The target is the type VI secretion system protein VasD from Acidiphilium.

Target sequence: MKRLILALPLLLAACGGAPPPPPPATLALTIIGGATQNADATGTAEPVAVRIYPLAASGKFNAADPYSLMSHASTVLGTDLAGPSDQVIVPPGATVHLDRRLPDGAQALGIAVLFRAIDQAQWRLLAPLTPHKPNDLVLRLNGVTAKLVPNIKKG

Starting minibinder sequence: SIFERILNGEDVSEDDKLSDEEIDELIEKLKKEFEEKGFLEPAPNGFVFAIDKKLIVILDTTRKKIYVFKLQ

Co-folded model of the target and the binder:
């Protein structure tokens, strides 16, 4: 206690008086590429791009066609887009990680998986986000299906 | 040119005869040309381009491979 006497006044005076802003939300996205994902006509698995969109609202994302999301997401999503989109390439059988700070106002993550056979694919996903908290998501790719799966816990 | 072949939807993903250095140069040339045409979309491990003909081009800089897909 006596050796912390200087720390107490410093905490009261040196904190600057103003409360700190809330922490940003963060994303830790793990993407598990499938050995059979995104197969071409010969059955050879191919890499796929996974795009993410931080969303303040989900309506326009849910209604958008995949081509407009690829080319003109800001126009299509308008004010529903809370910040810049991002993407990563997922080779077959690879596990890739995407760690990002999320923009303020993001309440959901739009996920678009750019499968070659997009008309037959489960390519669109929506994940809720918790503001000011870490958000840990796991995405699994198999065939032409993308799924959010429960994160593996400690036990 | 290989750029024009890609824009016409030719499959160049199996051109495995090039060395890593030759692929790096090809990726850089393609990146510059797509950048000049306004198609540049970066990723941590390469570039992904979505083009008007429902074409996706992936330049994988980690694995040094080029993929061209027609969306269907």
């Amino acid at each position: 206690m006596k050796r912390l006497i200087l720390a107490l006044p410093l905490l009261l005076a040196a904190c600057g008086g103003a409360p700190p802003p809330p922490p940003p939300a963060t994303l830790a996205l793990t993407i598990i590429g499938g050995a059979t994902q995104n197969a071409d006509a010969t059955g050879t698995a191919e890499p796929v791009a996974v795009r993410i969109y931080p969303l303040a609202a989900s309506g326009k994302f849910n209604a958008a066609d995949p081509y407009s999301l690829m080319s003109h997401a800001s126009t299509v999503l308008g004010t529903d887009l809370a910040g810049p989109s991002d993407q990563v390439i997922v080779p077959p059988g690879a596990t890739v990680h995407l760690d990002r700070r999320l923009p303020d106002g993001a309440q959901a993550l739009g996920i678009a998986v750019l499968f070659r056979a997009i008309d037959q694919a489960q390519w669109r996903l929506l994940a809720p986000l918790t503001p000011h908290k870490p958000n840990d998501l796991v995405l699994r790719l198999n065939g032409v299906t993308a799924k959010l799966v429960p994160n593996i816990k400690k036990g | 040119s290989i750029f024009e072949r890609i824009l016409n939807g030719e499959d160049v993903s199996e051109d495995d005869k090039l060395s890593d250095e030759e692929i790096d140069e090809l990726i850089e040339k393609l990146k510059k040309e797509f950048e000049e045409k306004g198609f540049l979309e970066p990723a941590p491990n390469g570039f992904v381009f979505a083009i008007d003909k429902k074409l996706i081009v992936i330049l994988d800089t980690t694995r040094k491979k080029i993929y061209v897909f027609k969306l269907q």

All structures and changes in binding described here are computed predictions, not laboratory measurements.

## Design 1

The swaps I56F+I58E+R63I alter the starting binder, the first parent. Its strand residue Ile56 touches target Met70 and Leu114, Ile58 touches target Pro47, Val48 and Ile89, and loop residue Arg63 touches target Pro91.

The result is a large predicted loss, and the parent stays. No reliable binding mode emerges. Placing a charged glutamate against nonpolar residues is a plausible cause, although the other swaps may contribute.

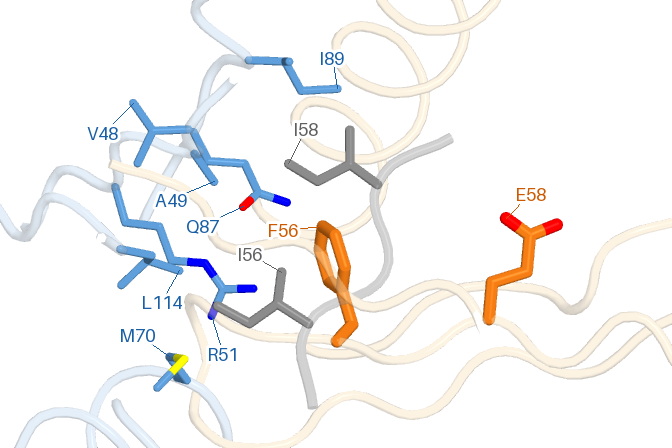
I58E+I56F overlaid on the parent's pose near target Val48, Met70, Ile89 and Leu114, with old side chains gray, new ones orange and target residues blue. Dashes in these pictures mark polar contacts in a single prediction; the discussion ignores those that don't recur across predictions.

## Design 2

In D15L+I23K+Q72R, binder helix residues Asp15 and Ile23 have no lasting target contact, while Gln72 forms backbone-to-backbone hydrogen bonds with target Arg116 and Asp119.

A predicted gain makes this the new parent. Arg72 keeps those bonds and extends them to target Ile118, and the helix positions remain off the interface. Backbone bonding does not require arginine, so the gain cannot be assigned to that side chain.

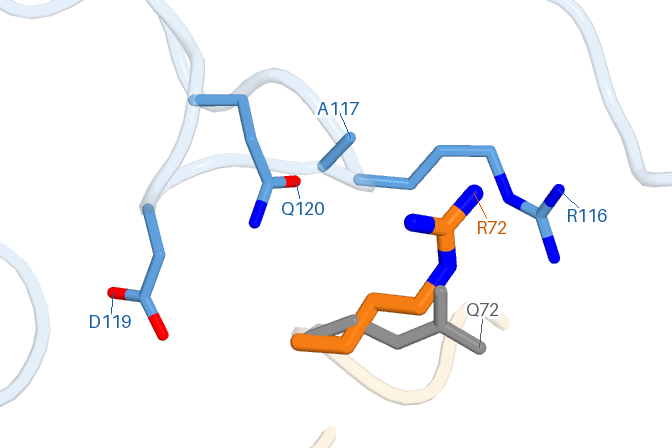
Q72R beside target Arg116, Ala117, Asp119 and Gln120.

## Design 3

V68P+R72Q replaces binder Val68, a strand residue without a steady target partner, and Arg72, whose backbone bonds to target Arg116, Ile118 and Asp119.

The design shows a predicted loss and is set aside. Gln72 retains the bonds, but binder Ala43 loses touch with target Val88. Proline lacks the amide hydrogen used in strand pairing, so it may distort the binder's sheet.

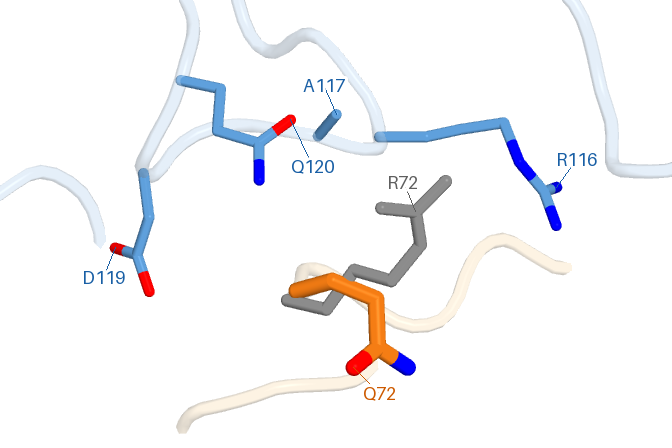
R72Q with target Arg116, Ala117, Asp119 and Gln120.

## Design 4

L55Q+R72Q changes binder Leu55, a strand residue off the interface, together with Arg72 and its backbone link to the target's Arg116 loop.

The predicted loss is large, and the parent is kept. The binder can no longer be placed with confidence. Since Gln72 is compatible with docking in other designs, suspicion falls on Gln55, which may weaken the fold's nonpolar interior.

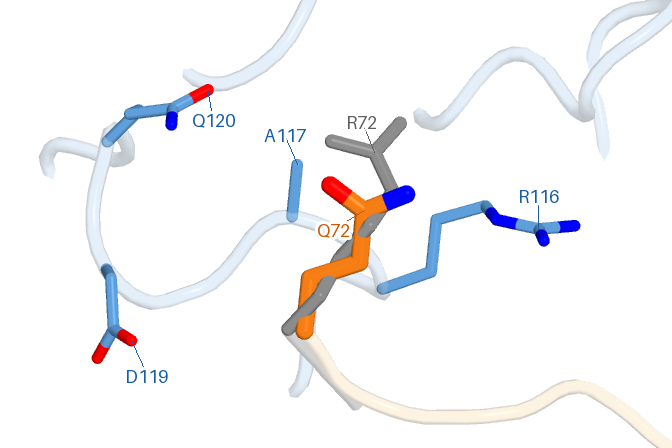
R72Q near target Arg116, Ala117, Asp119 and Gln120.

## Design 5

Before V57I+R63K+R72Q, binder strand residue Val57 has no steady target contact, Arg63 lies against target Pro91, and Arg72 bonds to the target's Arg116 loop.

A predicted loss leaves the parent in place. Lys63 still meets Pro91, but Gln72 only grazes target Tyr67, Arg116, Ile118 and Asp119. The loosened terminus may explain the result, though glutamine holds the bonds in design 3 and is unlikely to be the sole cause.

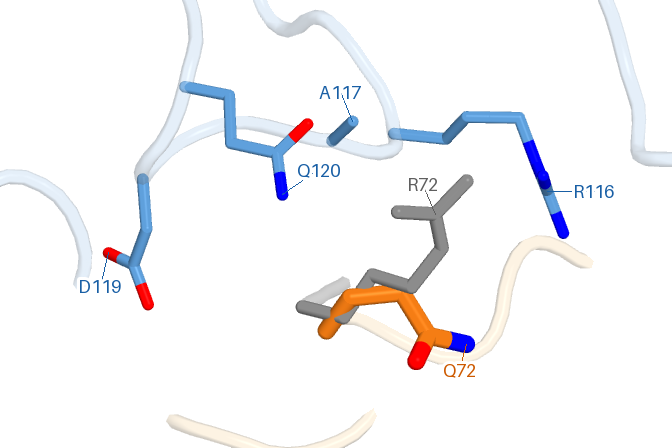
R72Q and target residues Arg116, Ala117, Asp119 and Gln120.

## Design 6

P42H+I58L alters binder loop residue Pro42, whose backbone hydrogen-bonds to target Gln87, and Ile58, which in this parent rests on target Val48 and Ile89.

This pair is dropped after a large predicted loss, with no dependable pose to inspect. Removing proline may loosen the loop, and leucine, branched differently from isoleucine, may fit the nonpolar patch less well. The effects cannot be separated.

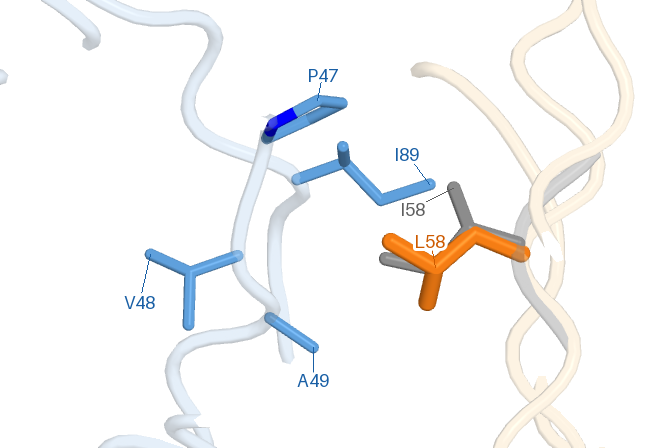
I58L among target Pro47, Val48, Ala49 and Ile89.

## Design 7

P42L+A43W changes neighbors in the binder's loop. Pro42 bonds through its backbone to target Gln87, and Ala43 nestles against target Gln87, Val88 and Ile89.

A large predicted loss follows, so the parent stands. No trustworthy complex is obtained. Tryptophan may be too bulky for alanine's place, and the removal of proline, shared with design 6, may also matter.

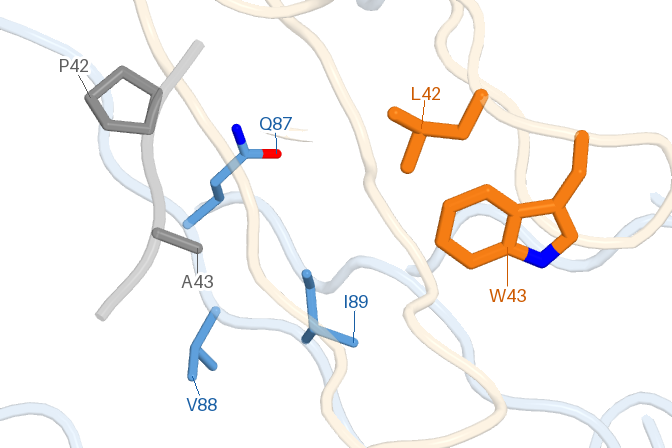
P42L+A43W overlaid on the parent's pose beside target Gln87, Val88 and Ile89.

## Design 8

R5K+A50F pairs a swap at binder Arg5, in a helix off the interface, with one at strand residue Ala50, which touches target Met70.

The design brings a predicted gain and becomes the parent. Phe50 spans target Tyr67, Met70 and Ser71, while Lys5 makes no steady contact. The ring probably covers this helical patch more fully than a methyl group can, although neither swap is tested alone.

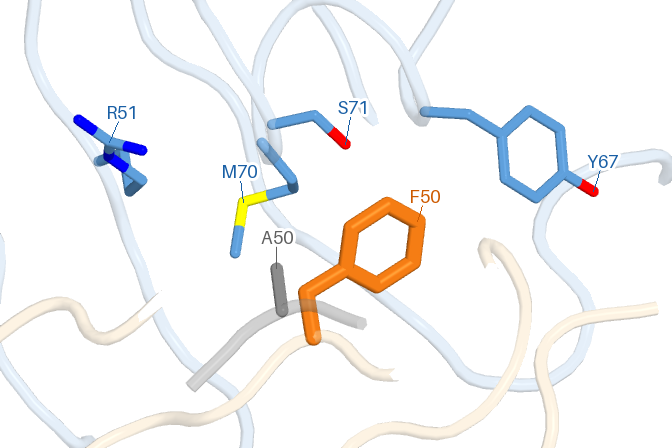
A50F beside target Arg51, Tyr67, Met70 and Ser71.

## Design 9

K53S+Y67H+R72F replaces binder Lys53, which brushes target Tyr67; the binder's own Tyr67, which rests on target Pro47; and Arg72, bonded to the target's Arg116 loop.

Predicted binding is essentially unchanged, and the parent is retained. His67 keeps the Pro47 contact and hydrogen-bonds to target Glu46. Phe72 preserves the backbone bonds and leans on target Arg116 and Ala117. The added contacts bring no net benefit, but suggest that these positions tolerate varied side chains.

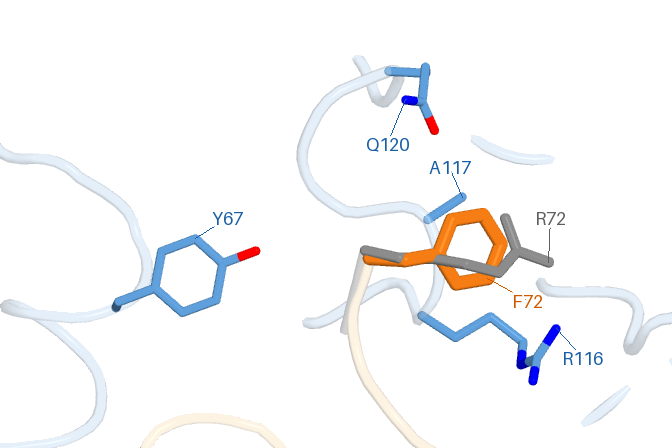
R72F with target Tyr67, Arg116, Ala117 and Gln120.

## Design 10

F39Q+L59Y changes binder loop residue Phe39, which has no steady target partner, and strand residue Leu59, which skims target Ile89.

The prediction stays about level, and the swaps are not kept. Gln39 remains off the interface and Tyr59 still only skims Ile89, consistent with little direct role for either. Binder Ala43 parts from target Val88 at no evident cost.

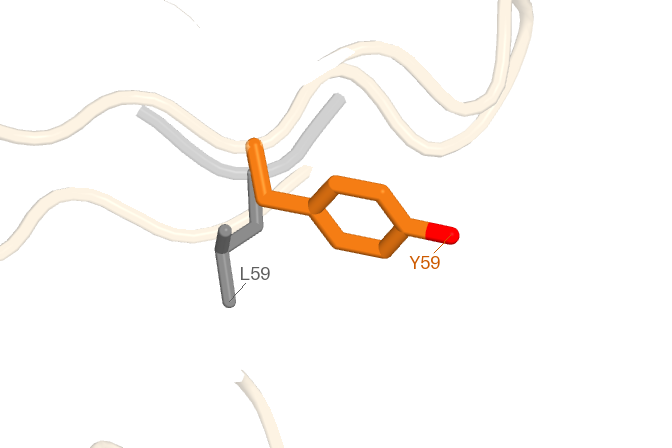
L59Y, with no target residue near enough to be drawn.

## Design 11

E41Y+R63V removes charges from the binder's loops. Glu41 hydrogen-bonds through its backbone to target Gln87, and Arg63 touches target Pro91.

The outcome is a predicted loss, and the parent stays. Tyr41 keeps the Gln87 bond, lies against target Arg51 and hydrogen-bonds to the backbone of target Met70, whereas Val63 loses Pro91. That lost contact, or the removal of a negative charge near Arg51, may outweigh what tyrosine adds.

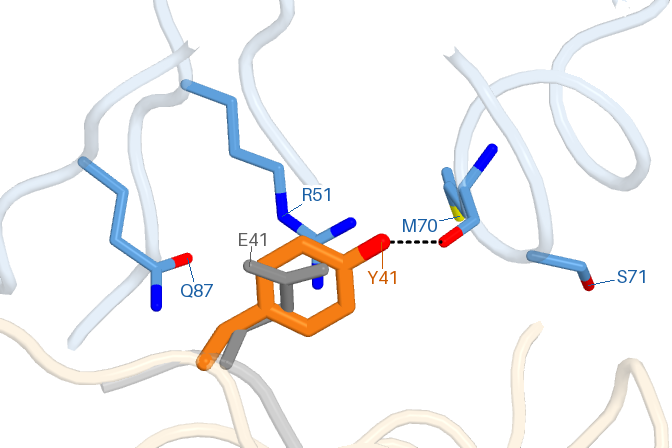
E41Y among target Arg51, Met70, Ser71 and Gln87.

## Design 12

V48H+R72Q replaces binder strand residue Val48, seated on target Ala49, Gln87 and Ile89, and Arg72, bonded to the target's Arg116 loop.

With a predicted loss, the design is discarded. Gln72 keeps its bonds, but His48 has no steady target contact. Binder Phe47 now meets target Ile89 and Pro91, and binder Phe49 meets target Ala49. Binder Glu41 and Pro42 lose their bonds to Gln87, and Ala43 leaves target Val88. The larger, more polar histidine probably fits valine's site poorly.

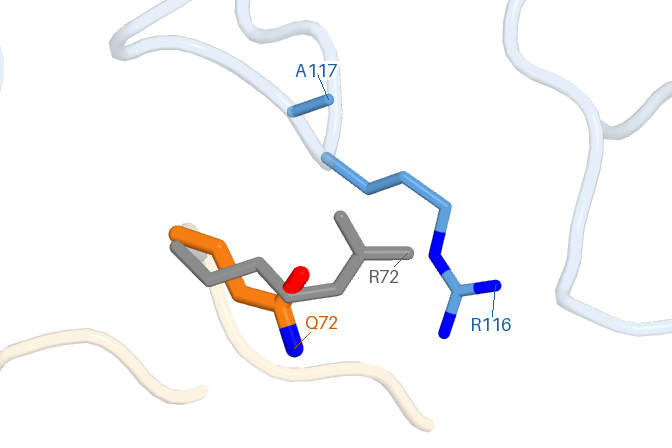
R72Q beside target Arg116 and Ala117.

## Design 13

In D11E+F50A+R72Q, binder loop residue Asp11 starts without steady target contact, Phe50 covers target Tyr67, Met70 and Ser71, and Arg72 bonds to the target's Arg116 loop.

The swaps give a large predicted loss and are not carried forward. Ala50 reaches only Met70, Glu11 grazes target Arg116, and Gln72 keeps the backbone bonds. Reduced coverage of the target helix may contribute in this setting, but an effect of Glu11 cannot be excluded.

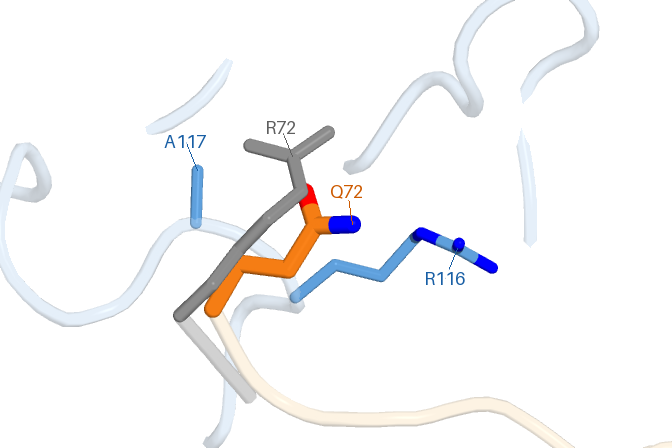
R72Q near target Arg116 and Ala117.

## Design 14

F39H+F50A+R72Q again replaces binder Phe50, on the target's Met70 patch, and Arg72, at the target's Arg116 loop, now together with the noncontacting Phe39.

A predicted gain makes this the parent. The pose shifts, and neither His39 nor Ala50 steadily touches the target. Binder Phe47 settles on target Ile89 and Pro91, binder Phe49 reaches target Ala49, and binder Ile51 lies on Met70. Binder Glu41 loses its backbone bond to target Gln87 and forms a salt bridge with target Arg51. Binder Ala43 leaves target Val88 and Ile89, while Gln72 holds its bonds.

Only positions 11 and 39 distinguish this design from design 13. His39 may indirectly favor a pose that no longer needs Phe50, but the contacts do not show how.

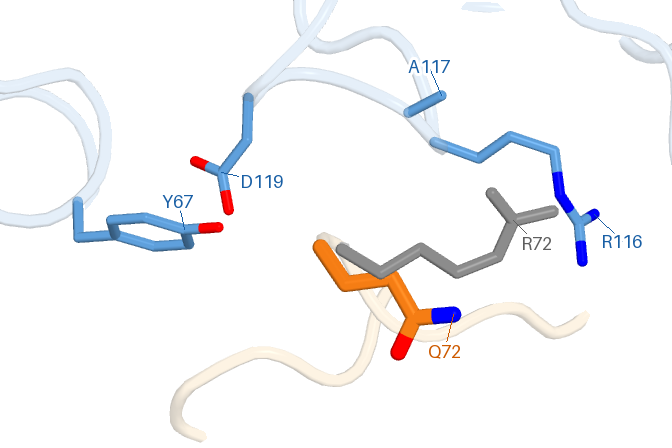
R72Q with target Tyr67, Arg116, Ala117 and Asp119.

## Design 15

E41S+I56M+F69G replaces binder Glu41, salt-bridged to target Arg51; Ile56, in slight contact with target Met70; and strand residue Phe69, which lies against target Arg116.

The predicted loss is large, and the parent remains. Ser41 hydrogen-bonds to target Arg51 and Gln87, and Met56 meets target Met70 and Leu114, but Gly69 scarcely reaches Arg116. The pose shifts, bringing binder Ala43 and Asn45 to target Ile89 while binder Phe47 and Pro44 lose their packing. Losing the salt bridge and the ring probably costs more than the new contacts return.

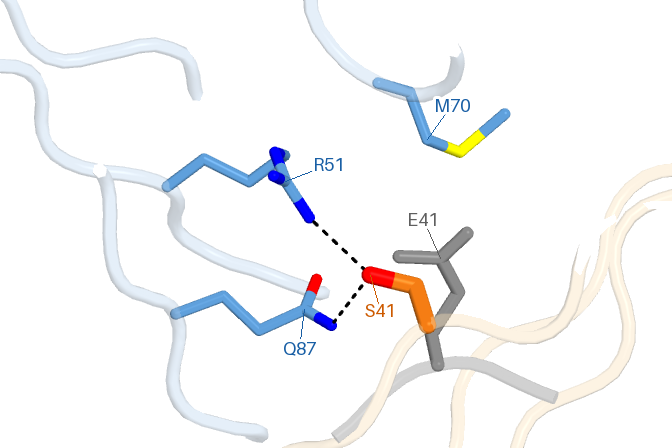
E41S beside target Arg51, Met70 and Gln87.

## Design 16

S13E+P44S+F69N changes binder helix residue Ser13, off the interface; loop residue Pro44, against target Val88; and Phe69, against target Arg116.

The design is rejected with a large predicted loss. Ser44 forms a backbone-to-backbone bond with target Gln87, Asn69 bonds to the backbone of target Pro47, and Glu13 finds no steady partner. As the pose shifts, binder Ala43 and Asn45 regain contacts, but Phe47 leaves target Ile89 and Pro91, and Phe49 leaves target Ala49. Hydrogen bonds seem a poor substitute for this packing. Both designs lacking Phe69 fare badly, though neither isolates it.

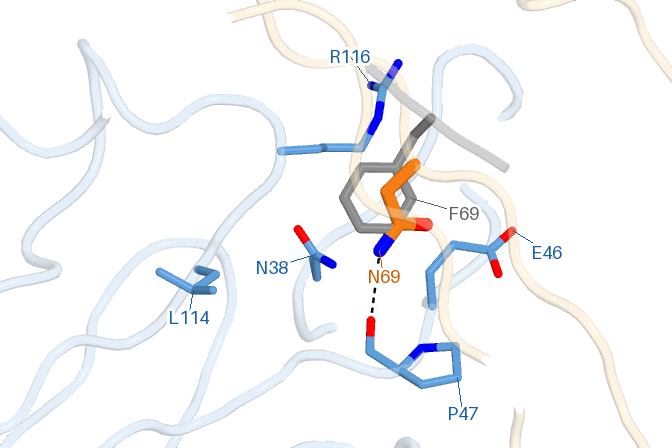
F69N among target Asn38, Glu46, Pro47, Leu114 and Arg116.

## The resulting binder

Design 14 is the best overall, with a large predicted gain over the start and a confidently modelled interface.

Final sequence: SIFEKILNGEDVSELDKLSDEEKDELIEKLKKEFEEKGHLEPAPNGFVFAIDKKLIVILDTTRKKIYVFKLQ

It carries R5K+D15L+I23K+F39H, with positions 50 and 72 back at their starting residues. None of the retained swaps makes steady target contact, so they presumably act through the binder's fold or pose.

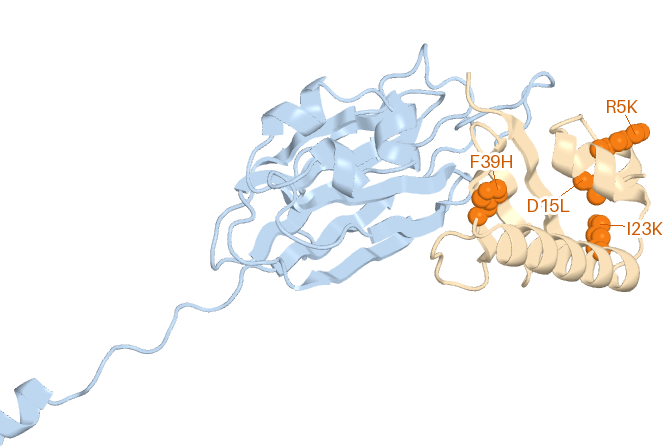
The final complex, with the target pale blue, the binder pale orange and side chains that differ from the start as orange spheres.

## What VasD asks of a binder

The predictions favor a largely nonpolar binder sheet, with aromatic Phe47 and Phe49 and branched Ile58 covering target Pro47, Ala49, Ile89 and Pro91. Aliphatic binder residues Ile51 and Leu71 cover target Met70, while Leu71 and Lys54 meet target Tyr67. A ring is favored at binder position 69, against target Arg116, and either tyrosine or histidine appears acceptable at binder position 67, beside target Pro47.

The favored polar anchors are acidic binder Glu41 facing target Arg51, the backbone of binder Pro42 at target Gln87, and the backbone of binder residue 72 along target Arg116, Ile118 and Asp119. Glutamine, arginine and phenylalanine can all support that terminal pairing.

Because the swaps come in groups, the cautions are inferences. The predictions disfavor charge at binder position 58, bulk at 43, histidine at 48, glutamine at 55, proline at 68, and removal of Pro42 or Phe69. They favor preserving the fold and its nonpolar packing over adding hydrogen bonds at their expense.